# Shaping a nanobody interface against acylphosphatase

The target is acylphosphatase from *Actinomyces graevenitzii*: MRGIHAYISGRVQGVGFRYSCHQEALKYQLSGSVRNLDDGRVEVWAAGDSALMARFITWLGHGPRWAHVTDVELRELSQVQTELLRRQGEFKYGN

The starting binder is a nanobody (VHH): QVQLVESGGGLVQAGGSLRLSCAASGFDFSLSIMAWYRQAPGKEREWVAAILWGDGSTRYADSVKGRFTISRDNAKNTVYLQMNSLKPEDTAVYYCNVRYYDSSLKFLNYWGQGTQVTVSA

Here is the predicted structure of the unmutated complex.
């Protein structure tokens, strides 16, 4: 079980990133959220199985075909933070 | 130390085929995305295709979908771009690219030096 918090930079808003991120998260049964930030970045929170999380983290570095990701700032969450995200039981847009 | 060595470029007639190779070393492939980009004279570099190493899933730009295939050889740490039904519009320098996360989860990005592909009418 892993949790992550990430900021994704580049041409990542207005390109279907949030929709695609949500679909990838469902595919890997992850809980969390994705939202656009006012500074042009995308913010992601995710928690779930460690092996499936590795695939999701890899995908975040590319995004959908219309996106151009230039950077990902990623950190591991504590076990407490991971469990709180997992208890939400869904992957949300925005908040 | 990350190294990306492209090969396989050249001159080919329209309708023909080429296979590009990118031999890679110096990083953990399990969290990597390997990609091909191209740049024609006077244009911005554009993404062509990508492979997410872990599960082998592939992505393609619309302009090459159905004609180009990206693949990998895990034993040789090599990524290929098979280019079929080539058009003059495919003429460009093709760059191999890797993006990966190091052991500290820092996102890193490296480029090869490029290989020229020229498609004659």
């Amino acid at each position: 079980m892993r949790g992550i918090h990430a900021y994704i930079s580049g041409r990542v808003q207005g390109v279907g990133f949030r929709y695609s991120c949500h679909q990838e998260a469902l595919k890997y049964q992850l809980s969390g959220s994705v939202r656009n930030l006012d500074d042009g970045r995308v913010e992601v929170w995710a928690a779930g199985d460690s092996a499936l999380m590795a695939r999701f983290i890899t995908w975040l570095g590319h995004g959908p075909r219309w996106a151009h990701v230039t950077d990902v700032e990623l950190r591991e969450l504590s076990q407490v933070q991971t469990e709180l995200l997992r208890r939400q039981g869904e992957f949300k847009y925005g908040n | 130390q990350v190294q990306l060595v492209e090969s396989g470029g050249g001159l080919v007639q329209a309708g023909g085929s080429l296979r590009l190779s990118c031999a890679a070393s110096g990083f953990d492939f399990s969290l990597s995305i390997m990609a091909w980009y191209r740049q024609a004279p006077g244009k911005e570099r554009e993404w062509v295709a990508a492979i997410l190493w872990g599960d082998g899933s592939t992505r393609y730009a619309d302009s090459v979908k159905g004609r180009f295939t990206i693949s990998r050889d895990n034993a040789k740490n090599t990524v290929y771009l098979q280019m079929n039904s080539l058009k003059p519009e495919d003429t460009a320098v093709y760059y191999c690219n890797v993006r990966y996360y190091d052991s500290s989860l820092k996102f890193l990005n490296y480029w090869g030096q490029g290989t020229q592909v020229t498609v004659s009418a």

The site spans a helical face of the target from Ala54 to His62, the following loop, and strand residues from Val69 to Glu76. The binder's CDR1 and CDR2 loops lie against the helix, while CDR3 bridges helix and strand. Numbering is sequential along each chain and follows no antibody scheme.

Every structure and binding effect here is computed, not measured. Each design is made from the best one so far, called the parent.

## The CDR loops along the helix

Introducing tyrosine in place of Leu31 and serine in place of Leu52 is predicted to lower binding sharply. In the parent, Leu31 of CDR1 rests against target Ala54, and Leu52 of CDR2 covers target Thr58 and Trp59. The variant cannot be placed reliably, so crowding by the ring and loss of leucine's nonpolar surface both remain possible causes.

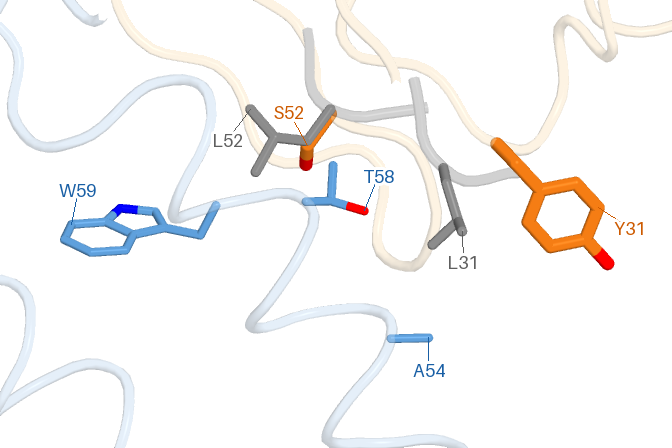
Tyrosine in place of Leu31 and serine in place of Leu52, overlaid on the parent's pose, with old side chains gray, new ones orange, and target Ala54, Thr58 and Trp59 blue. In every panel, a dashed line is a polar contact in that particular model; the description keeps to bonds found in a majority of the models.

The binder bearing tyrosines in place of both Arg99 and Phe107 is expected to engage the target far less tightly than the parent does. In the parent's CDR3, Arg99 hydrogen-bonds to the backbone of target Gly61 and Val69, while Phe107 lies across target Gly61 and Val69 through Val72. No dependable pose emerges, perhaps because a rigid ring cannot reproduce arginine's bonds.

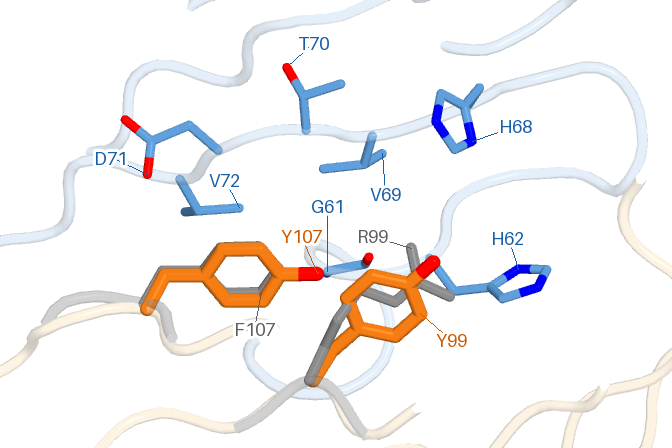
Tyrosines in place of Arg99 and Phe107, overlaid on the parent's pose near target Gly61 and Val69 through Val72.

With aspartate in place of Leu31 and phenylalanine in place of Tyr101, predicted binding strength is far lower than the parent's. The binder's Tyr101 touches target Ile57 and Val72 and hydrogen-bonds to the backbone of Ile57 and Gly61. The new contacts are uncertain, but a charge beside nonpolar target Ala54 is plausibly costly.

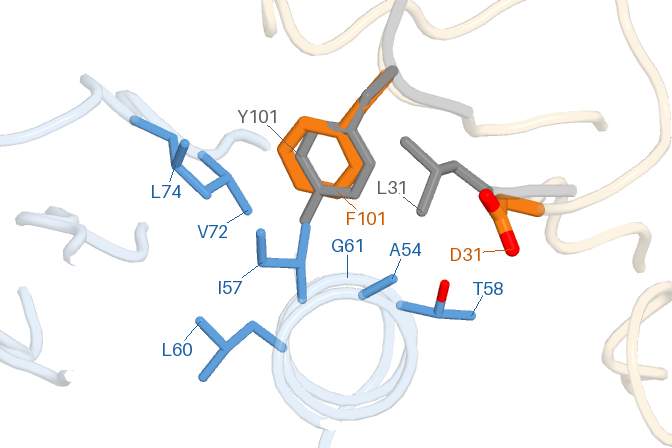
Aspartate in place of Leu31 and phenylalanine in place of Tyr101, with target Ala54, Ile57, Gly61 and Val72.

## Around target His62 and Ala54

Judged against the parent, glutamine in place of Ala50 with methionine in place of Leu105 confers greatly diminished binding in the model. Ala50 of CDR2 sits against target His62, and Leu105 of CDR3 against target Leu74 and Glu76. The variant has no trustworthy pose; glutamine may be too long for the space beside the histidine.

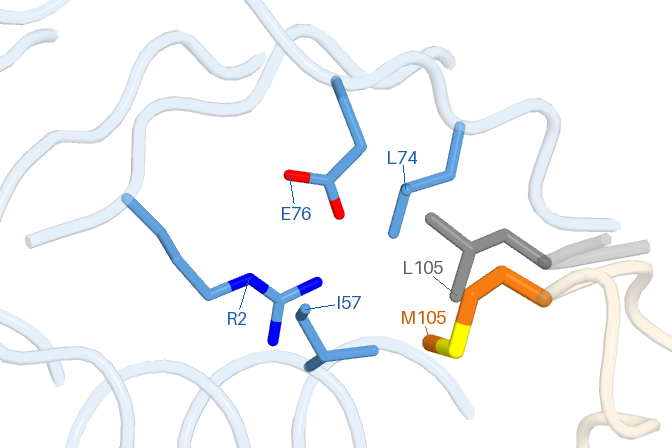
Methionine in place of Leu105, near target Leu74 and Glu76.

Consider methionine in place of Leu31 and serine in place of Ala50. Relative to the parent, predicted affinity is greatly raised. Flexible Met31 keeps the contact with target Ala54 and also reaches Ile57, while Ser50 stays against target His62 and adds a hydrogen bond to it. Elsewhere, binder Leu52 gains contact with that histidine, and binder Arg59 loses a salt bridge to target Glu24. Either swap could supply the gain, and both pass into the new parent.

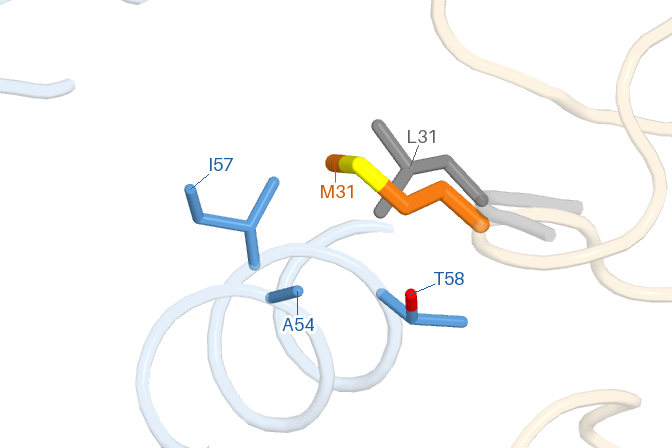
Methionine in place of Leu31, beside target Ala54, Ile57 and Thr58.

A variant with serine in place of Leu52 and tyrosine in place of Phe107 is built from this parent. It is predicted to be much the weaker binder. The parent's Leu52 lies against target Trp59 and His62, and its Phe107 against target Gly61 and Thr70 through Val72. The new arrangement is unresolved, but serine is probably too small and polar to cover the two target rings.

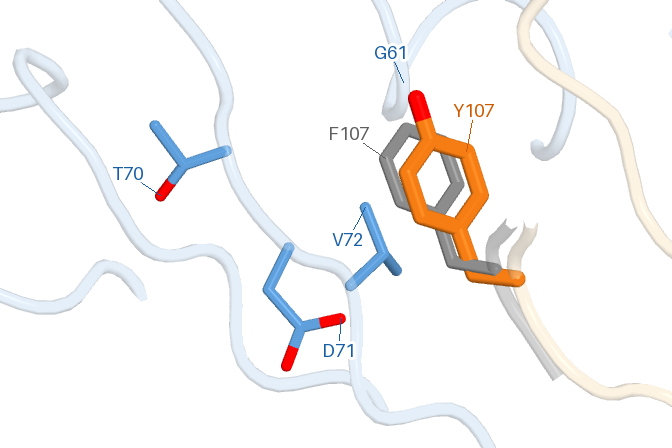
Tyrosine in place of Phe107, overlaid on the parent's pose near target Gly61 and Thr70 through Val72.

Introducing histidine in place of Leu52 and arginine in place of Gly54 is expected to lower binding steeply. Gly54 of CDR2 only grazes target Arg55, so arginine there could bring like charges together, while histidine may suit target Trp59 and His62 less well than leucine does. No reliable pose is available to test either idea.

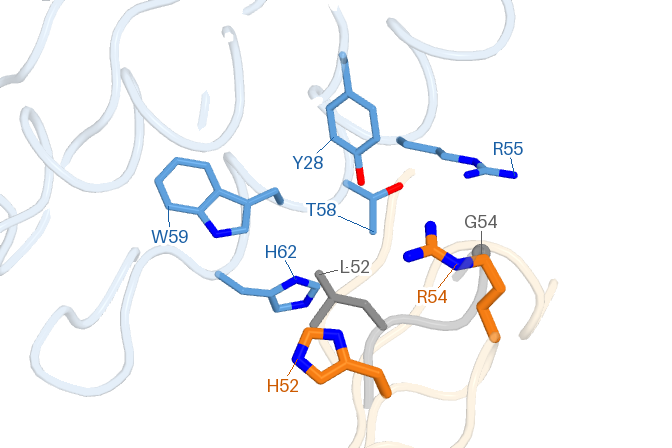
Histidine in place of Leu52 and arginine in place of Gly54, with target Arg55, Trp59 and His62.

The binder bearing isoleucine in place of Met31 and glycine in place of Ser32 is modelled to engage the target far less tightly than the parent does. Ile31 meets target Arg55 instead of Ala54 and Ile57, and Gly32 gives up a faint contact with target Thr58. The binder shifts, so that its Ser57 rather than Ser50 bonds to target His62. Isoleucine's branching or glycine's flexibility may reseat CDR1.

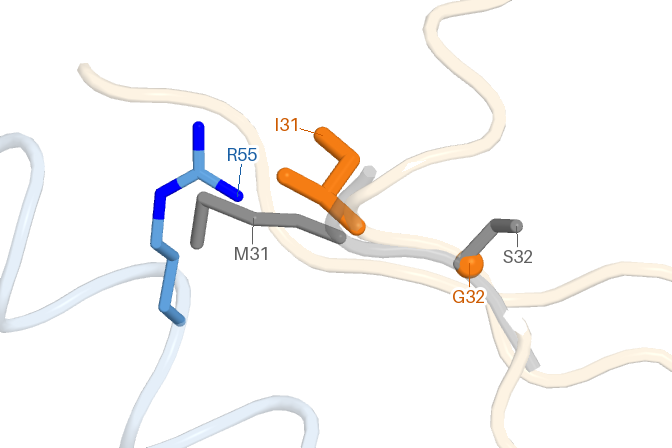
Isoleucine in place of Met31 and glycine in place of Ser32 near target Arg55, with the parent overlaid on the new pose.

## CDR2 and CDR3 from helix to strand

With leucine in place of Ser50 and glutamine in place of Leu105, computed binding strength is far below the parent's. Leucine cannot make serine's hydrogen bond to target His62, and glutamine brings a polar amide to the contact with target Leu74 and Glu76. Either might explain the loss, though the variant's placement is uncertain.

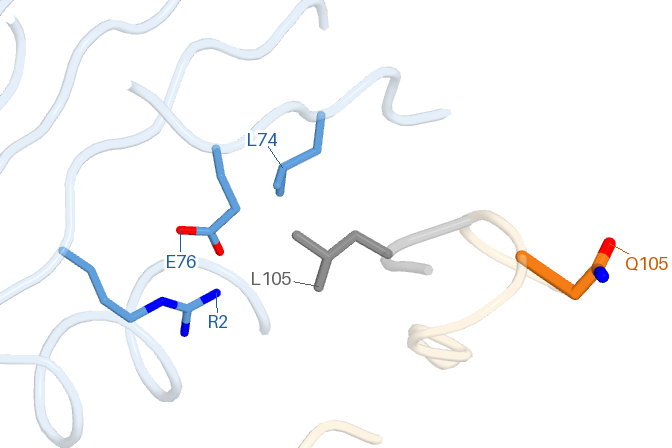
Glutamine in place of Leu105, overlaid on the parent's pose near target Leu74 and Glu76.

Judged against the parent, phenylalanine in place of Tyr101 with lysine in place of Asn109 confers improved predicted binding. Phe101 gives up tyrosine's hydrogen bonds but nestles against target Ile57, Gly61 and Val72, suggesting that the ring matters more than the hydroxyl. Farther along CDR3, Lys109 bonds to the backbone of target Thr70, whereas the shorter asparagine has no lasting contact. Binder Leu105 loses touch with target Glu76, and binder Phe107 with target Thr70. The swaps are carried forward together, their separate contributions unknown.

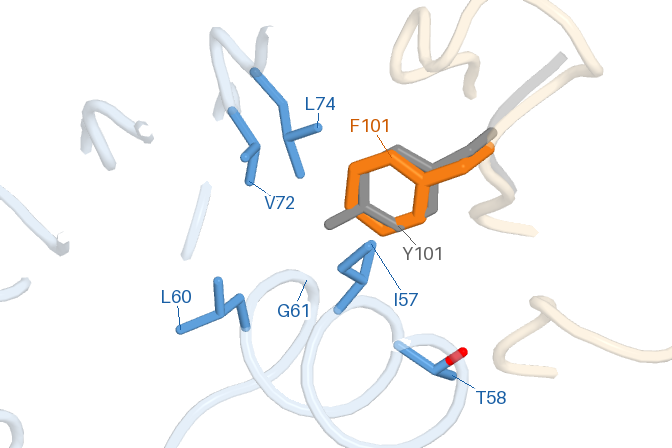
Phenylalanine in place of Tyr101, among target Ile57, Gly61, Val72 and Leu74.

Consider histidine in place of Ser50 and asparagine in place of Arg99. Relative to the new parent, predicted affinity is greatly lowered. No convincing pose is found. Histidine may crowd target His62 where serine bonds to it, and asparagine is probably too short to keep arginine's bond to the backbone of target Gly61.

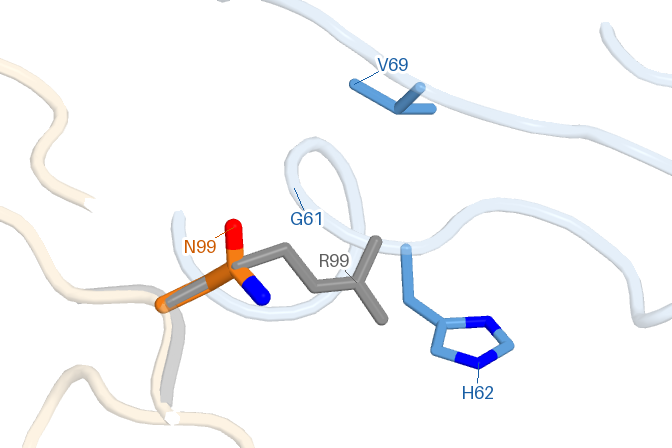
Asparagine in place of Arg99, overlaid on the parent's pose near target Gly61, His62 and Val69.

A design with alanine in place of Ser50 and asparagine in place of Leu52 is built from the same parent. It is computed to be by far the weaker binder, with no settled pose. Alanine removes the hydrogen bond to target His62, yet the starting design docks with alanine there. A polar asparagine against target Trp59 and His62 therefore probably contributes to the loss.

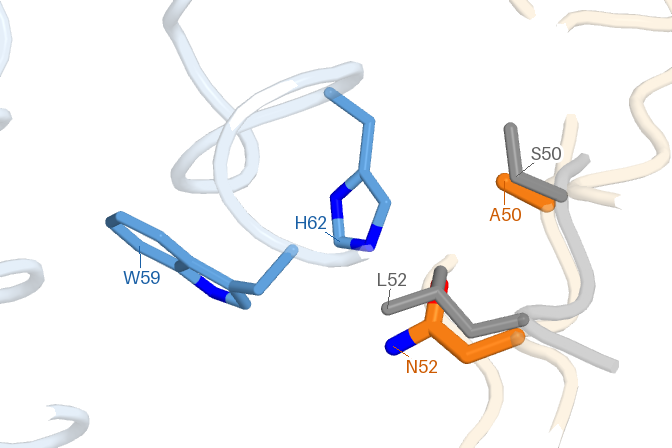
Alanine in place of Ser50 and asparagine in place of Leu52, beside target Trp59 and His62.

Introducing asparagine in place of Gly54 and threonine in place of Phe107 is predicted to lower binding severely. Asn54, like glycine, only brushes target Arg55. Thr107 bonds to the backbone of target Val72 but forfeits the ring's packing on Gly61, Asp71 and Val72. The pose moves, and binder Ser50 loses its bond to target His62. A hydrogen bond seems a poor exchange for a broad aromatic face.

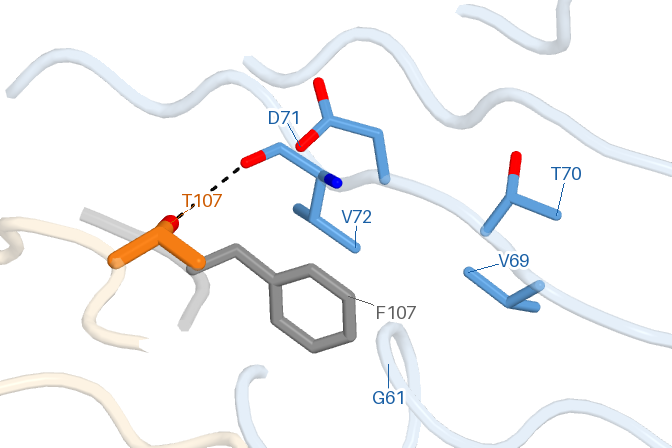
Threonine in place of Phe107, with target Gly61 and Val69 through Val72.

The binder bearing serine in place of Arg99 and isoleucine in place of Phe101 is expected to engage the target much less tightly than the parent does. Its contacts cannot be assigned with confidence. Serine probably falls short of the backbone of target Gly61, and isoleucine may fill the space by target Ile57 and Val72 less well than a ring.

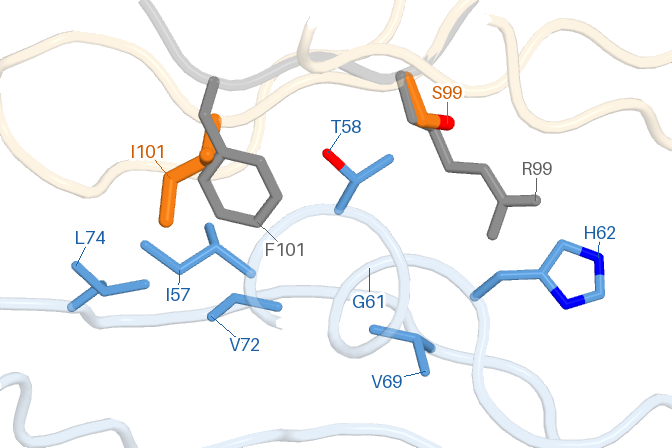
Serine in place of Arg99 and isoleucine in place of Phe101, overlaid on the parent's pose near target Ile57, Gly61 and Val72.

## The strand and the rim of the site

With asparagine in place of Ser30 and methionine in place of Leu105, predicted binding strength seems about level with the parent's. In CDR1, Ser30 skims target Thr58, and Asn30 skims both Thr58 and Arg55. Met105 keeps leucine's contact with target Leu74, as suits a similarly nonpolar side chain. This hints that Gln50 is the costlier swap in its earlier pairing with Met105. The parent is retained.

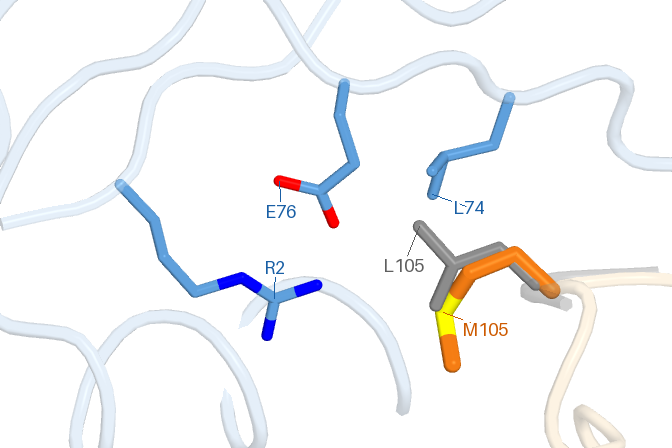
Methionine in place of Leu105, beside target Arg2, Leu74 and Glu76.

Judged against the parent, tyrosines in place of Ser32 and Phe107 confer improved binding in the model. Tyr107 keeps the ring's contacts, extends them to target Val69 and Thr70, and hydrogen-bonds to the backbone of target Gly61. Tyr32, like serine, hardly meets target Thr58. Nearby, binder Trp53 gains contact with target Ala54 and Arg55, while binder Ile33 leaves target Thr58. Both swaps enter the parent. Neither can claim the gain alone, but the earlier losses involving Tyr107 now point toward the accompanying swaps at Arg99 and Leu52.

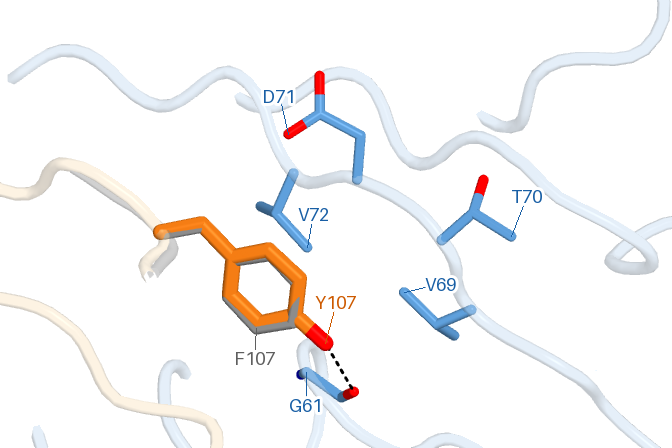
Tyrosine in place of Phe107, against target Gly61 and Val69 through Val72.

Consider tryptophan in place of Arg59 and leucine in place of Tyr107. Relative to the parent, predicted affinity is sharply lowered. In CDR2, Trp59 meets the target's own Trp59, whereas arginine rests on target His62. Leu107 still touches target Gly61 but loses the hydrogen bond and the strand contacts, and binder Leu52 parts from target His62. These losses apparently outweigh new hydrogen bonds elsewhere, to target Tyr28 and Val69.

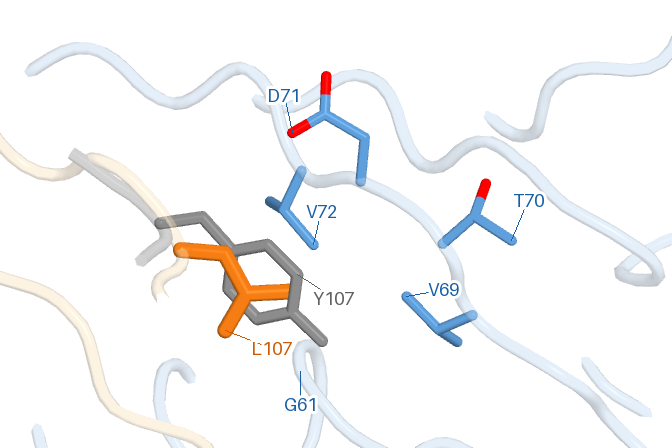
Leucine in place of Tyr107, with target Gly61 and Val69 through Val72.

## The whole interface

The best design carries Met31, Tyr32, Ser50, Phe101, Tyr107 and Lys109. Its interface is modelled with confidence, and it is predicted to bind far better than the starting design.

Its sequence is: QVQLVESGGGLVQAGGSLRLSCAASGFDFSMYIMAWYRQAPGKEREWVASILWGDGSTRYADSVKGRFTISRDNAKNTVYLQMNSLKPEDTAVYYCNVRYFDSSLKYLKYWGQGTQVTVSA

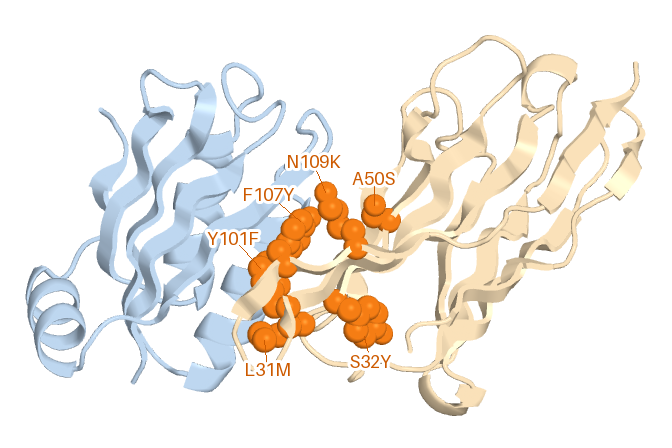
The final complex, with the target pale blue, the binder pale orange, and side chains that differ from the start as orange spheres.

Along the target's helix, the predictions favor a flexible nonpolar side chain at binder position 31, a small hydrogen-bonding one at 50 facing target His62, and leucine at 52 against target Trp59 and His62. In the framework, the unvaried Trp47 and Asp62 meet target Arg65 through packing and a salt bridge.

In CDR3, they favor aromatic rings at 101 and 107 between helix and strand, and leucine or methionine at 105 beside target Leu74. The target's exposed backbone offers hydrogen bonds, at Gly61 to binder Arg99 and Tyr107, and at Thr70 to binder Lys109.

Because the swaps come in pairs, what to avoid is an inference. The predictions disfavor designs with bulk at binder position 50, polar residues at 52, aspartate at 31, a replacement for Arg99, or no ring at 101 or 107.